Fitting an antibody to a Kazal-like domain of ovoinhibitor

The target is a Kazal-like domain of chicken ovoinhibitor, a protease inhibitor from egg white. Every structure here, and every rise, fall or tie, is estimated by computer rather than measured.

Target sequence: EVPELDCSKYKTSTLKDGRQVVACTMIYDPVCATNGVTYASECTLCAHNLEQRTNLGKRKNGRCEE

Starting antibody Fv: VH: QVELVQSGAEVKKPGESLKISCKGSGYTSFFLLIGWVRQAPGKGLEWMGIINPLLGETRYSPSFQGQVTISADKSISTAYLQWSSLKASDTAMYYCARYYMQGAFLIIDYWGQGTLVTVSS VL: DIALTQPASVSGSPGQSITISCTGTSSFSKKNELISWYQQHPGKAPKLMIYESKKRQSGVSNRFSGSKSGNTASLTISGLQAEDEADYYCSSFDYKLQVLVFGGGTKLTVL

Predicted complex (target, then binder):
């Protein structure tokens, strides 16, 4: 079962050049993304998707190695 | 290329106020967090705290809570470290640093050049 | 409450391999605890060498490697060169306090 990634709950901001970014708090609650990379939190995975225009999902909560 | 450029060295007397700066340039869209690290002469690195300029959130090491103020002005991509009343024990090199957002939350991938603060009578 | 202990100094000759240790409290031994290693030459800002215990930062020589077993992390430098002479710091994130913690630093001397 793959948990759904919901990025809509994270605040975005618009930079001077019009790009949008996700503002994440400093927490360590890691998630394992579908690309096999561990992100520091769900928020940082969402930030990656927005910035890099990717569609990564959450493989599981926690680090990929666990 | 990410660059973090800090304000110049300061020589102050005890009791004076001070605000030093760290201006970022060449940021990628992953740059969201700026932190400050102290290194007293001949001593190791001490993490002081961090700010998220987009949210205005700050977090301090317990050792520095109430001792300094960390702030930012996102319109000019600048973070600040501020003392209301300097002590001789504040003499140190102060580095600003950026946290890398794409991977582990725990790393500092870019450092400023340092600002030497000397507090003596 | 993570505290990181490093030896004050280590030394080696050009061409040798050396290992710098970083030993944490019992809370450090959890498998989710990640370590980073920083190199600092005199008068310079630190530079990230290793993150997530064993991953090399871009541009770092493959002579540098990291590992972690139990409550001890290690930085190994093979083929020592004069330019490796520097201070080395380990660092980890303390989940309880949500802060970054540095070890005390290790001075590497290349003889």
């Amino acid at each position: 079962e793959v948990p759904e990634l919901d990025c809509s709950k994270y605040k975005t901001s618009t930079l001077k050049d019009g790009r949008q970014v996700v503002a994440c708090t400093m927490i360590y609650d890691p998630v394992c993304a579908t690309n096999g990379v561990t992100y520091a939190s769900e928020c940082t995975l969402c930030a990656h998707n927005l910035e890099q225009r990717t569609n990564l999902g959450k493989r599981k909560n926690g680090r990929c190695e666990e | 290329q990410v660059e973090l450029v800090q304000s110049g060295a300061e020589v102050k007397k005890p009791g004076e106020s001070l605000k030093i700066s760290c201006k970022g340039s060449g940021y990628t869209s992953f740059f969201l967090l700026i932190g400050w690290v102290r290194q007293a002469p001949g001593k190791g690195l001490e993490w002081m705290g961090i700010i998220n300029p987009l949210l205005g959130e700050t977090r301090y090491s317990p050792s520095f809570q109430g001792q300094v103020t960390i702030s930012a002005d996102k319109s000019i991509s600048t973070a600040y470290l501020q003392w209301s009343s300097l002590k001789a024990s504040d003499t140190a090199m102060y580095y600003c640093a950026r946290y890398y957002m794409q991977g582990a939350f725990l790393i500092i991938d870019y450092w400023g050049q340092g600002t030497l603060v000397t507090v003596s009578s | 409450d993570i505290a990181l202990t490093q030896p004050a100094s280590v030394s080696g000759s050009p061409g040798q391999s050396i290992t710098i240790s970083c030993t944490g409290t019992s809370s450090f031994s959890k498998k989710n605890e990640l370590i980073s290693w920083y190199q600092q030459h005199p008068g310079k800002a630190p530079k990230l060498m290793i993150y997530e215990s064993k991953k090399r930062q871009s541009g770092v020589s493959n002579r540098f490697s990291g590992s972690k077993s139990g409550n001890t992390a290690s930085l190994t430098i093979s083929g020592l060169q004069a330019e490796d002479e520097a201070d080395y710091y380990c660092s980890s994130f303390d989940y309880k306090l949500q802060v970054l913690v540095f070890g005390g630093g290790t001075k590497l001397t290349v003889l």

Numbering runs sequentially along each chain. Antibody residues are marked heavy-chain or light-chain, and all others belong to the target.

The starting design leans on its second heavy-chain binding loop, CDR-H2, which lies along target Ala23 to Met26 and hydrogen-bonds to the backbone there. CDR-H1 reaches Glu51 on the target's helix, and light-chain Tyr95 rests against Tyr28. Each step makes a few swaps in the parent, the best design so far.

Problem: Heavy-chain Leu54 touches Ser13, Val21 and Ala23, while light-chain Leu34 has no lasting contact. What happens on changing heavy-chain leucine 54 to phenylalanine and light-chain leucine 34 to tryptophan?

Solution: The design scores about level with the parent, which stays. The antibody shifts, the phenylalanine meets Leu15 and Val21, and the tryptophan grazes Glu65. The larger rings seem merely to trade contacts.

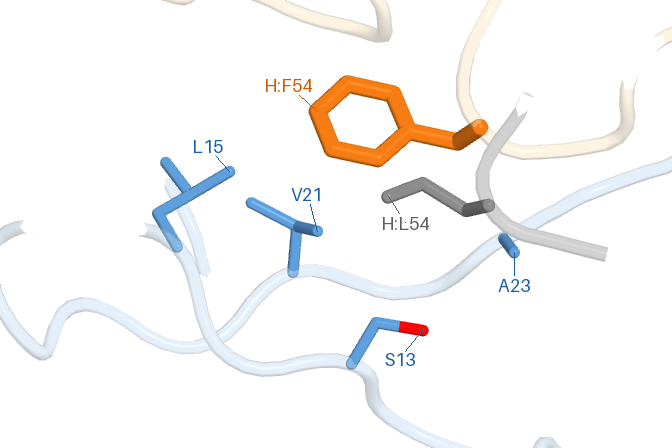
Heavy-chain leucine 54 (old, gray) to phenylalanine (new, orange), with target Ser13, Leu15, Val21 and Ala23 in blue. Here and below, any dashes link polar atoms that lie close in one sampled model; the description keeps to bonds found in a majority of the models.

Problem: Light-chain Asn32 grazes Arg63, and neither heavy-chain Phe105 nor light-chain Leu34 holds a contact. What about heavy-chain phenylalanine 105 to proline, light-chain asparagine 32 to tyrosine and light-chain leucine 34 to phenylalanine?

Solution: This scores above the parent and replaces it. In a shifted pose, the proline meets Tyr28, the tyrosine covers Tyr28, Pro30 and Arg63, and the new phenylalanine lies against Arg63. Rings suit the flat faces of tyrosine and arginine, which may explain the gain, though no single swap can claim it.

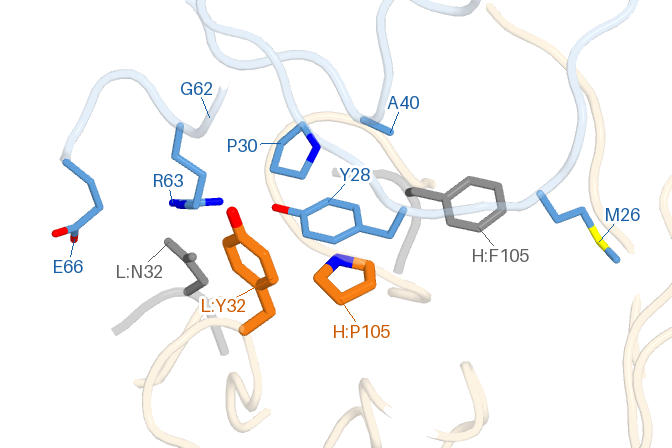
Light-chain asparagine 32 to tyrosine and heavy-chain phenylalanine 105 to proline, with target Tyr28, Pro30 and Arg63.

Problem: Heavy-chain Leu55 spans Ala23, Cys24 and Thr25, and light-chain Phe34 touches Arg63. How do heavy-chain leucine 55 to isoleucine and light-chain phenylalanine 34 to serine fare?

Solution: They score below the parent. Isoleucine keeps only Ala23, serine loses Arg63, and heavy-chain Met101 leaves Met26, Tyr28 and Ala40. Thinner packing is the likely cost.

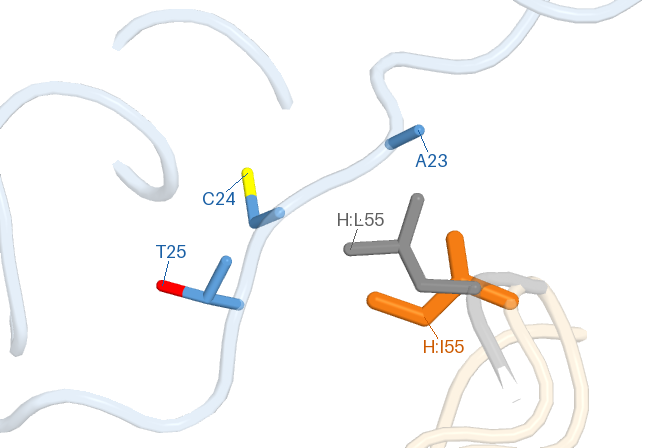
Heavy-chain leucine 55 to isoleucine, with target Ala23, Cys24 and Thr25.

Problem: In CDR-H3, heavy-chain Gln102 touches Tyr39 and bonds backbone to backbone with Ala40. Light-chain Phe93 touches Tyr28. What follows from heavy-chain glutamine 102 to phenylalanine and light-chain phenylalanine 93 to tryptophan?

Solution: The result falls below the parent. The new phenylalanine keeps the glutamine's contacts and adds Val37, but the tryptophan loses Tyr28, perhaps because it is too bulky for that spot.

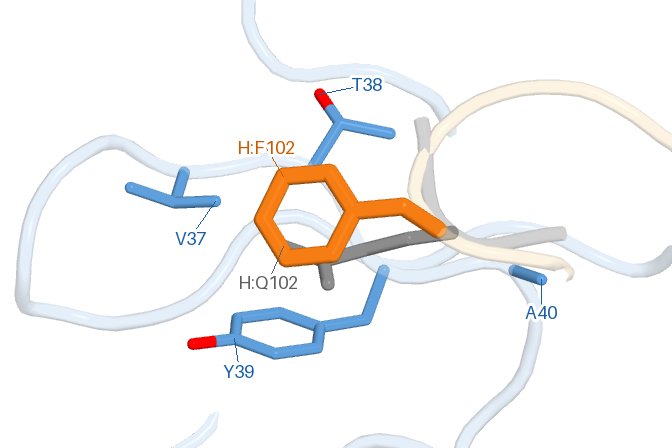
Heavy-chain glutamine 102 to phenylalanine, with target Val37, Tyr39 and Ala40.

Problem: Heavy-chain Glu57 touches Thr25 and Met26 and hydrogen-bonds to the Met26 backbone. What if heavy-chain glutamate 57 goes to methionine, and heavy-chain glutamine 102, beside Tyr39 and Ala40, to tyrosine?

Solution: It is roughly a tie, and the parent stays. The methionine leaves the target, while the tyrosine touches Val37 and Tyr39 without the Ala40 bond. The antibody shifts, and new CDR-H1 contacts around the helix may compensate.

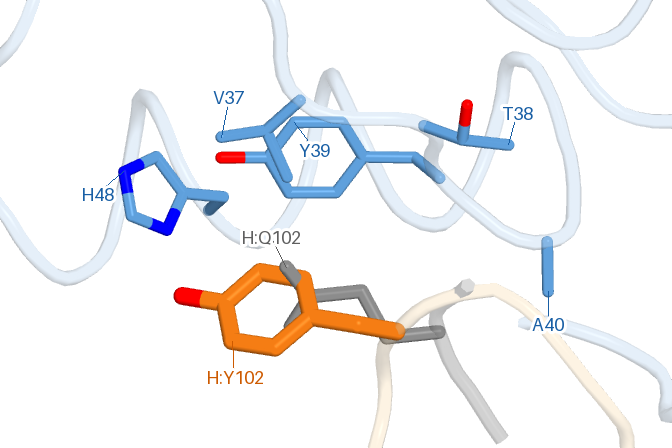
Heavy-chain glutamine 102 to tyrosine, with target Val37, Tyr39, Ala40 and His48.

Problem: Heavy-chain Leu55 and Glu57 together cover Ala23 through Met26. What comes of heavy-chain leucine 55 to glutamine and heavy-chain glutamate 57 to leucine?

Solution: The pair scores below the parent. Glutamine keeps only Ala23, and leucine, whose side chain cannot hydrogen-bond, just brushes Met26. Heavy-chain Ile50, Arg59 and Met101 also lose their packing against Met26, suggesting a looser fit around it.

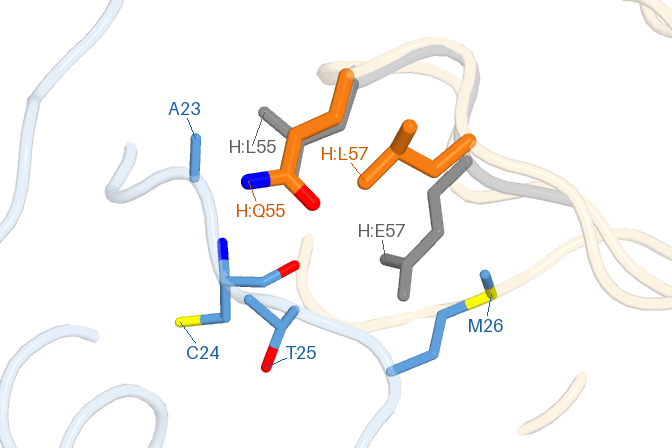
Heavy-chain leucine 55 to glutamine and glutamate 57 to leucine, with target Ala23 through Met26.

Problem: Heavy-chain Gln102 contacts Tyr39 and Ala40, and the backbone of heavy-chain Gly103 bonds to Tyr28 and Arg63. How about heavy-chain glutamine 102 to glycine with heavy-chain glycine 103 to glutamate?

Solution: Scoring slightly above the parent, this design takes its place. The backbone bonds survive, and although the glycine gives up Tyr39, the glutamate lies against Val37 and Thr38. That added strand contact may account for the small gain.

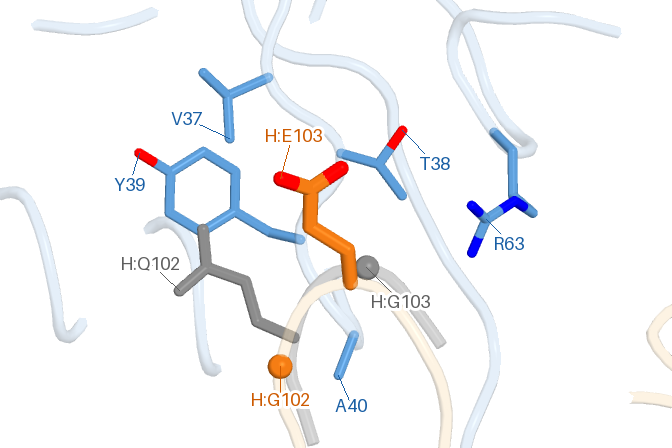
Heavy-chain glycine 103 to glutamate and glutamine 102 to glycine, with target Val37 through Ala40 and Arg63.

Problem: Heavy-chain Ala104 grazes Tyr28 and Arg63, and light-chain Lys31 has no regular partner. Light-chain Tyr32 covers Tyr28, Pro30 and Arg63 and bonds to Glu66. What do heavy-chain alanine 104 to proline, light-chain lysine 31 to aspartate and light-chain tyrosine 32 to aspartate do?

Solution: Together they score below the parent. Light-chain Asp31 forms a salt bridge with Arg63 but sits near the like-charged Glu66. Light-chain Asp32 only brushes Arg63, the proline holds no contact, and the Ala40 backbone bond goes. These costs apparently outweigh the bridge.

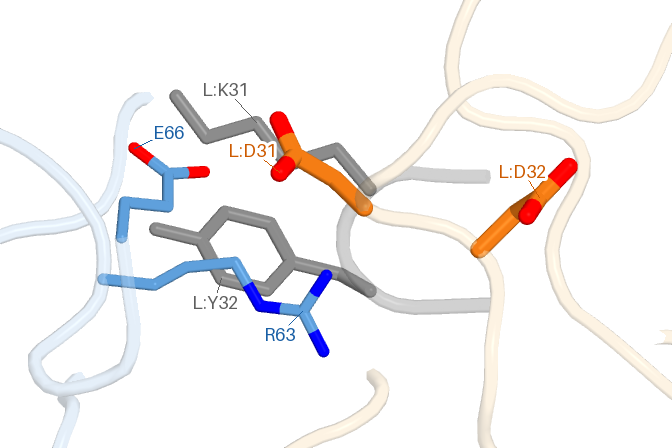
Light-chain tyrosine 32 and lysine 31, each to aspartate, with target Arg63 and Glu66 and the parent overlaid on the new pose.

Problem: Light-chain Glu52 forms a salt bridge with Arg63, and light-chain Tyr95 touches Tyr28. Where do light-chain glutamate 52 to glutamine and light-chain tyrosine 95 to lysine lead?

Solution: The design lands below the parent. Neutral glutamine loses the bridge, and lysine hardly reaches Tyr28. Either loss could be responsible.

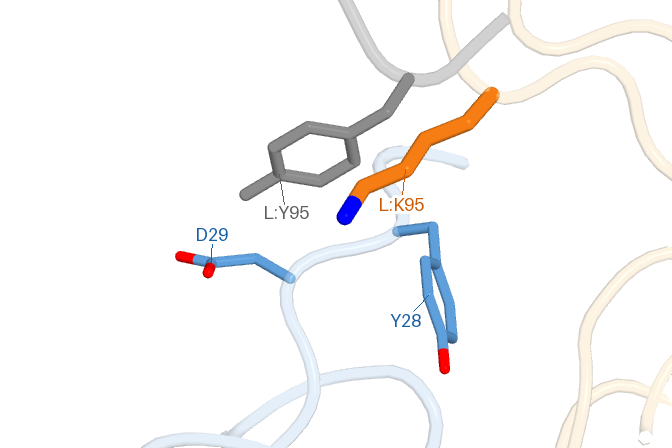
Light-chain tyrosine 95 to lysine, with target Tyr28 and Asp29.

Problem: Heavy-chain Tyr100 has no stable contact, and heavy-chain Gly102 has only its Ala40 bond. What about heavy-chain tyrosine 100 to aspartate and heavy-chain glycine 102 to leucine?

Solution: The design scores about even, so the parent remains. The aspartate stays off the target, while the leucine keeps Ala40 and adds Tyr39 and Thr44. Heavy-chain Glu103 loses Tyr28 and Thr38, possibly cancelling the benefit.

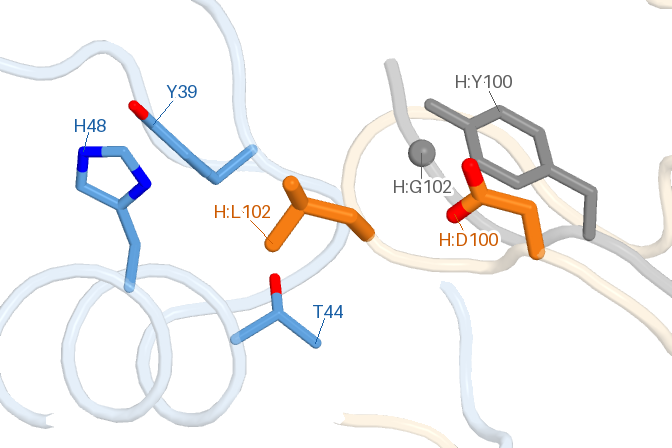
Heavy-chain glycine 102 to leucine and tyrosine 100 to aspartate, with target Tyr39, Thr44 and His48.

Problem: Heavy-chain Phe31 touches Val22 and Cys24, and heavy-chain Leu55 spans Ala23 to Thr25. Heavy-chain Glu103 contacts Tyr28, Val37, Thr38 and Arg63. What happens with heavy-chain phenylalanine 31 to tyrosine, leucine 55 to methionine and glutamate 103 to phenylalanine?

Solution: Little separates this from the parent, which is kept. The tyrosine bonds to the helix backbone at Thr44 and His48, and methionine matches leucine's contacts. The new phenylalanine touches Val37 and Tyr39 but lacks the bonds to Tyr28 and Arg63, so gains and losses seem to balance.

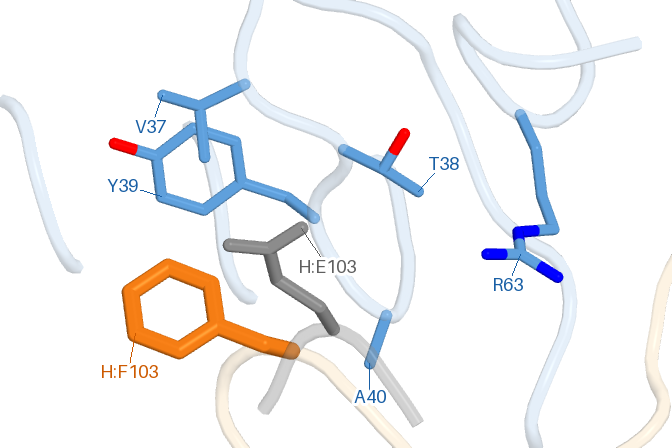
Heavy-chain glutamate 103 to phenylalanine, with target Val37, Thr38, Tyr39 and Arg63.

Problem: Heavy-chain Phe30 now has no lasting contact, and heavy-chain Gly102 bonds to Ala40. How do heavy-chain phenylalanine 30 to threonine and heavy-chain glycine 102 to leucine fare?

Solution: They score above the parent and are carried forward. The threonine brushes Val21, Val22 and Ala47, the leucine adds Tyr39 and His48, and heavy-chain Phe31 moves from Cys24 onto Thr44 and His48. Fuller packing against the helix is a plausible reason. The same leucine was part of a tie earlier, so its companion swap appears to matter.

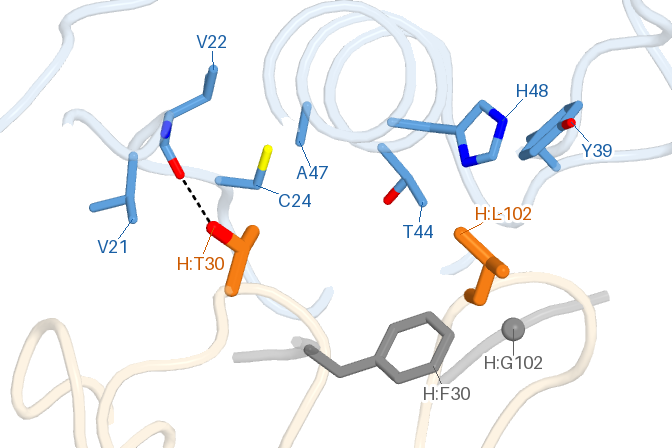
Heavy-chain glycine 102 to leucine and phenylalanine 30 to threonine, with target Val21, Val22, Tyr39, Ala47 and His48.

Problem: Heavy-chain Phe31 lies on Thr44, Ala47 and His48, and light-chain Phe34 on Tyr28 and Arg63. What follows from heavy-chain phenylalanine 31 to serine and light-chain phenylalanine 34 to leucine?

Solution: This step scores far below the parent. Serine loses the helix, and leucine only skims Arg63. Removing rings from separate patches probably leaves both poorly covered.

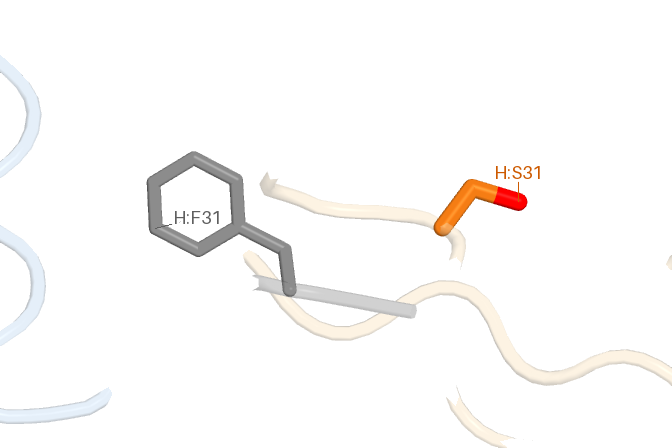
Heavy-chain phenylalanine 31 to serine, with the parent overlaid on the new pose and no target residue near enough to draw.

Problem: Heavy-chain Glu57 holds Thr25 and Met26, while light-chain Phe34 meets Tyr28 and Arg63. What about heavy-chain glutamate 57 to valine and light-chain phenylalanine 34 to methionine?

Solution: The variant comes in below the parent. Valine touches Met26 without the hydrogen bond, methionine keeps only Tyr28, and light-chain Tyr32 loses Glu66. Each replacement seems to do just part of the old job.

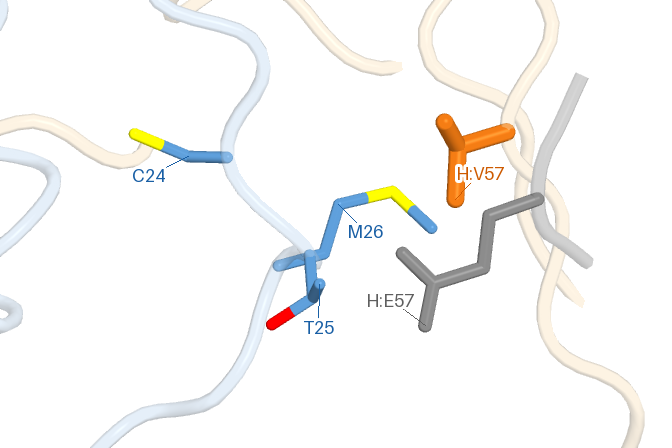
Heavy-chain glutamate 57 to valine, with target Cys24, Thr25 and Met26.

Problem: Heavy-chain Arg59 touches Met26 and bonds to its backbone. Light-chain Gln98 does likewise with Tyr28 and also touches Ile27. What comes of heavy-chain arginine 59 to tryptophan and light-chain glutamine 98 to arginine?

Solution: The design scores on a par with the parent, which stays. Both new side chains rest on Met26, and both hydrogen bonds disappear. Fresh CDR-H1 contacts with Glu51 may make up the difference.

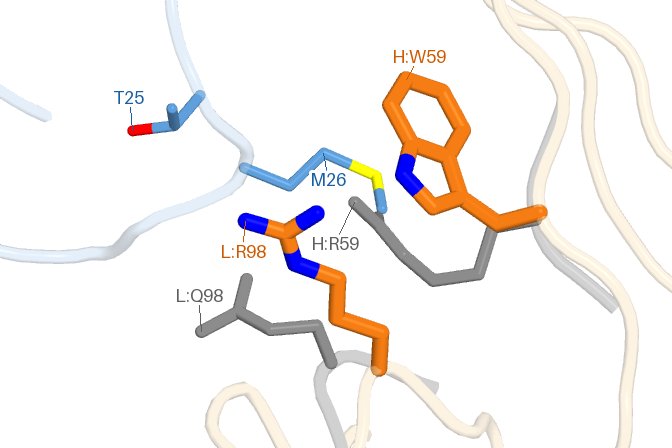
Light-chain glutamine 98 to arginine and heavy-chain arginine 59 to tryptophan, with target Thr25 and Met26 and the parent overlaid on the new pose.

Problem: Heavy-chain Leu55 touches Ala23, and light-chain Tyr32 contacts Tyr28, Pro30, Arg63 and Glu66. Where do heavy-chain leucine 55 to valine and light-chain tyrosine 32 to leucine lead?

Solution: They lead to a near tie, and the parent is retained. Valine keeps Ala23, but the new leucine holds none of the tyrosine's partners. A new salt bridge from light-chain Glu33 to Arg63 may help, though the contacts do not fully explain the result.

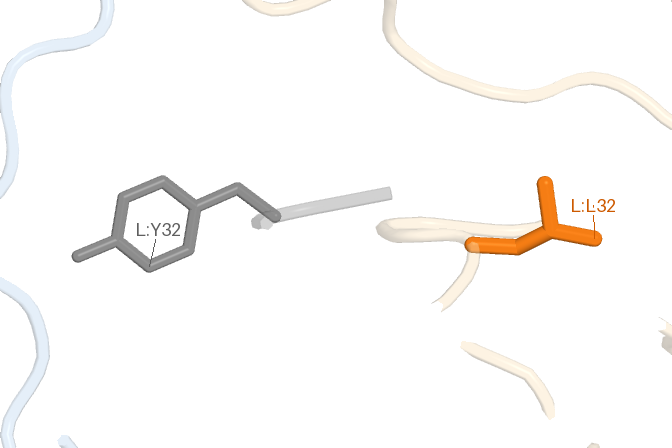
Light-chain tyrosine 32 to leucine, with the parent overlaid on the new pose and no target residue within drawing range.

Problem: Heavy-chain Glu57 bonds to Met26, and light-chain Tyr32 to Glu66. What happens with heavy-chain glutamate 57 to leucine and light-chain tyrosine 32 to tryptophan?

Solution: The design drops far below the parent. Leucine merely brushes Cys24 and Met26, and tryptophan finds no stable contact. Each position has lost its contacts before in a tie, so losing both together may be the trouble, or these particular replacements may fit poorly.

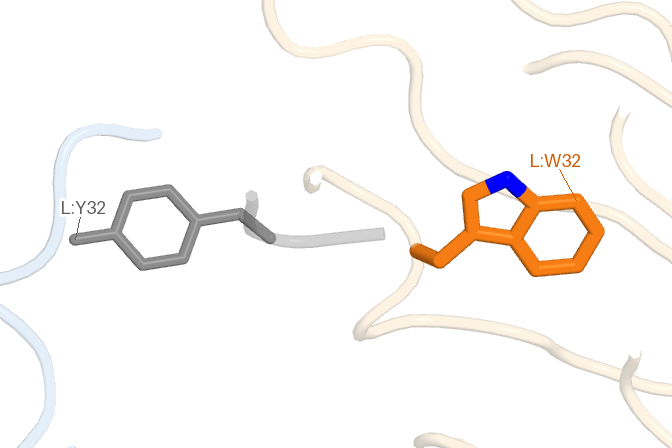
Light-chain tyrosine 32 to tryptophan, with the parent overlaid on the new pose and no target residue close enough to show.

Problem: Heavy-chain Leu55 touches Ala23, heavy-chain Pro105 touches Tyr28, and light-chain Phe34 meets Tyr28 and Arg63. How do heavy-chain leucine 55 to tryptophan, heavy-chain proline 105 to isoleucine and light-chain phenylalanine 34 to arginine fare?

Solution: They score far below the parent. Tryptophan spreads over Ser13 and Val21 to Ala23, but the other two positions lose Tyr28, and the arginine puts positive charge beside Arg63. Repulsion and lost packing probably both contribute.

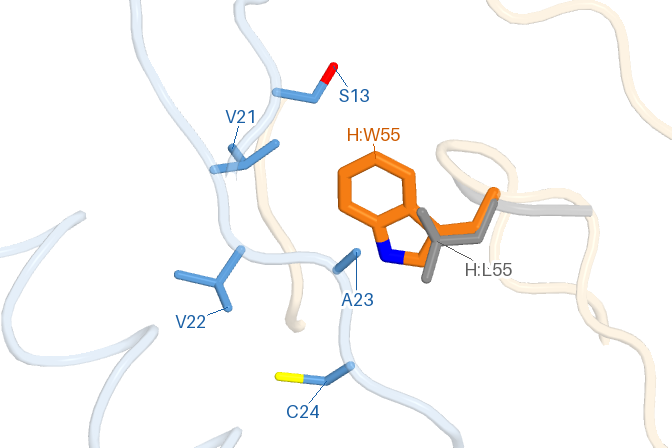
Heavy-chain leucine 55 to tryptophan, with target Ser13 and Val21 through Cys24.

The best design is the standing parent, which scores far above the start and has a confidently predicted interface. Its new residues are heavy-chain Thr30, Leu102, Glu103 and Pro105, and light-chain Tyr32 and Phe34.

Final sequence: VH: QVELVQSGAEVKKPGESLKISCKGSGYTSTFLLIGWVRQAPGKGLEWMGIINPLLGETRYSPSFQGQVTISADKSISTAYLQWSSLKASDTAMYYCARYYMLEAPLIIDYWGQGTLVTVSS VL: DIALTQPASVSGSPGQSITISCTGTSSFSKKYEFISWYQQHPGKAPKLMIYESKKRQSGVSNRFSGSKSGNTASLTISGLQAEDEADYYCSSFDYKLQVLVFGGGTKLTVL

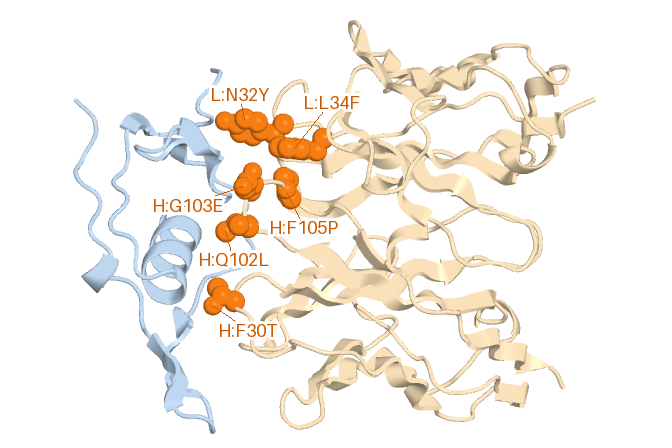
The final complex, with the target pale blue, the antibody pale orange and side chains that differ from the start as orange spheres.

Because the swaps come in groups, the lessons for single positions are inferences. The predictions favor rings around target Tyr28 and Arg63, supplied by heavy-chain Pro105 and light-chain Tyr32, Phe34, Phe93 and Tyr95. Every step that replaces light-chain Phe34 scores lower, whereas light-chain Tyr32 can give way to leucine in one setting.

Along the target's Met26 loop, the predictions favor nonpolar packing together with side chains that hydrogen-bond to the backbone, such as heavy-chain Glu57 and Arg59, although each is replaced once without apparent cost. Near Tyr39 and the helix, they favor an aromatic ring at heavy-chain 31, and leucine at heavy-chain 102, with its backbone bond to Ala40, paired with threonine at heavy-chain 30.

The swaps to avoid, on these predictions, are positive charge at light-chain 34, serine at heavy-chain 31, leucine or valine at heavy-chain 57, and tryptophan at light-chain 32 or 93, where the bigger ring loses touch with target Tyr28.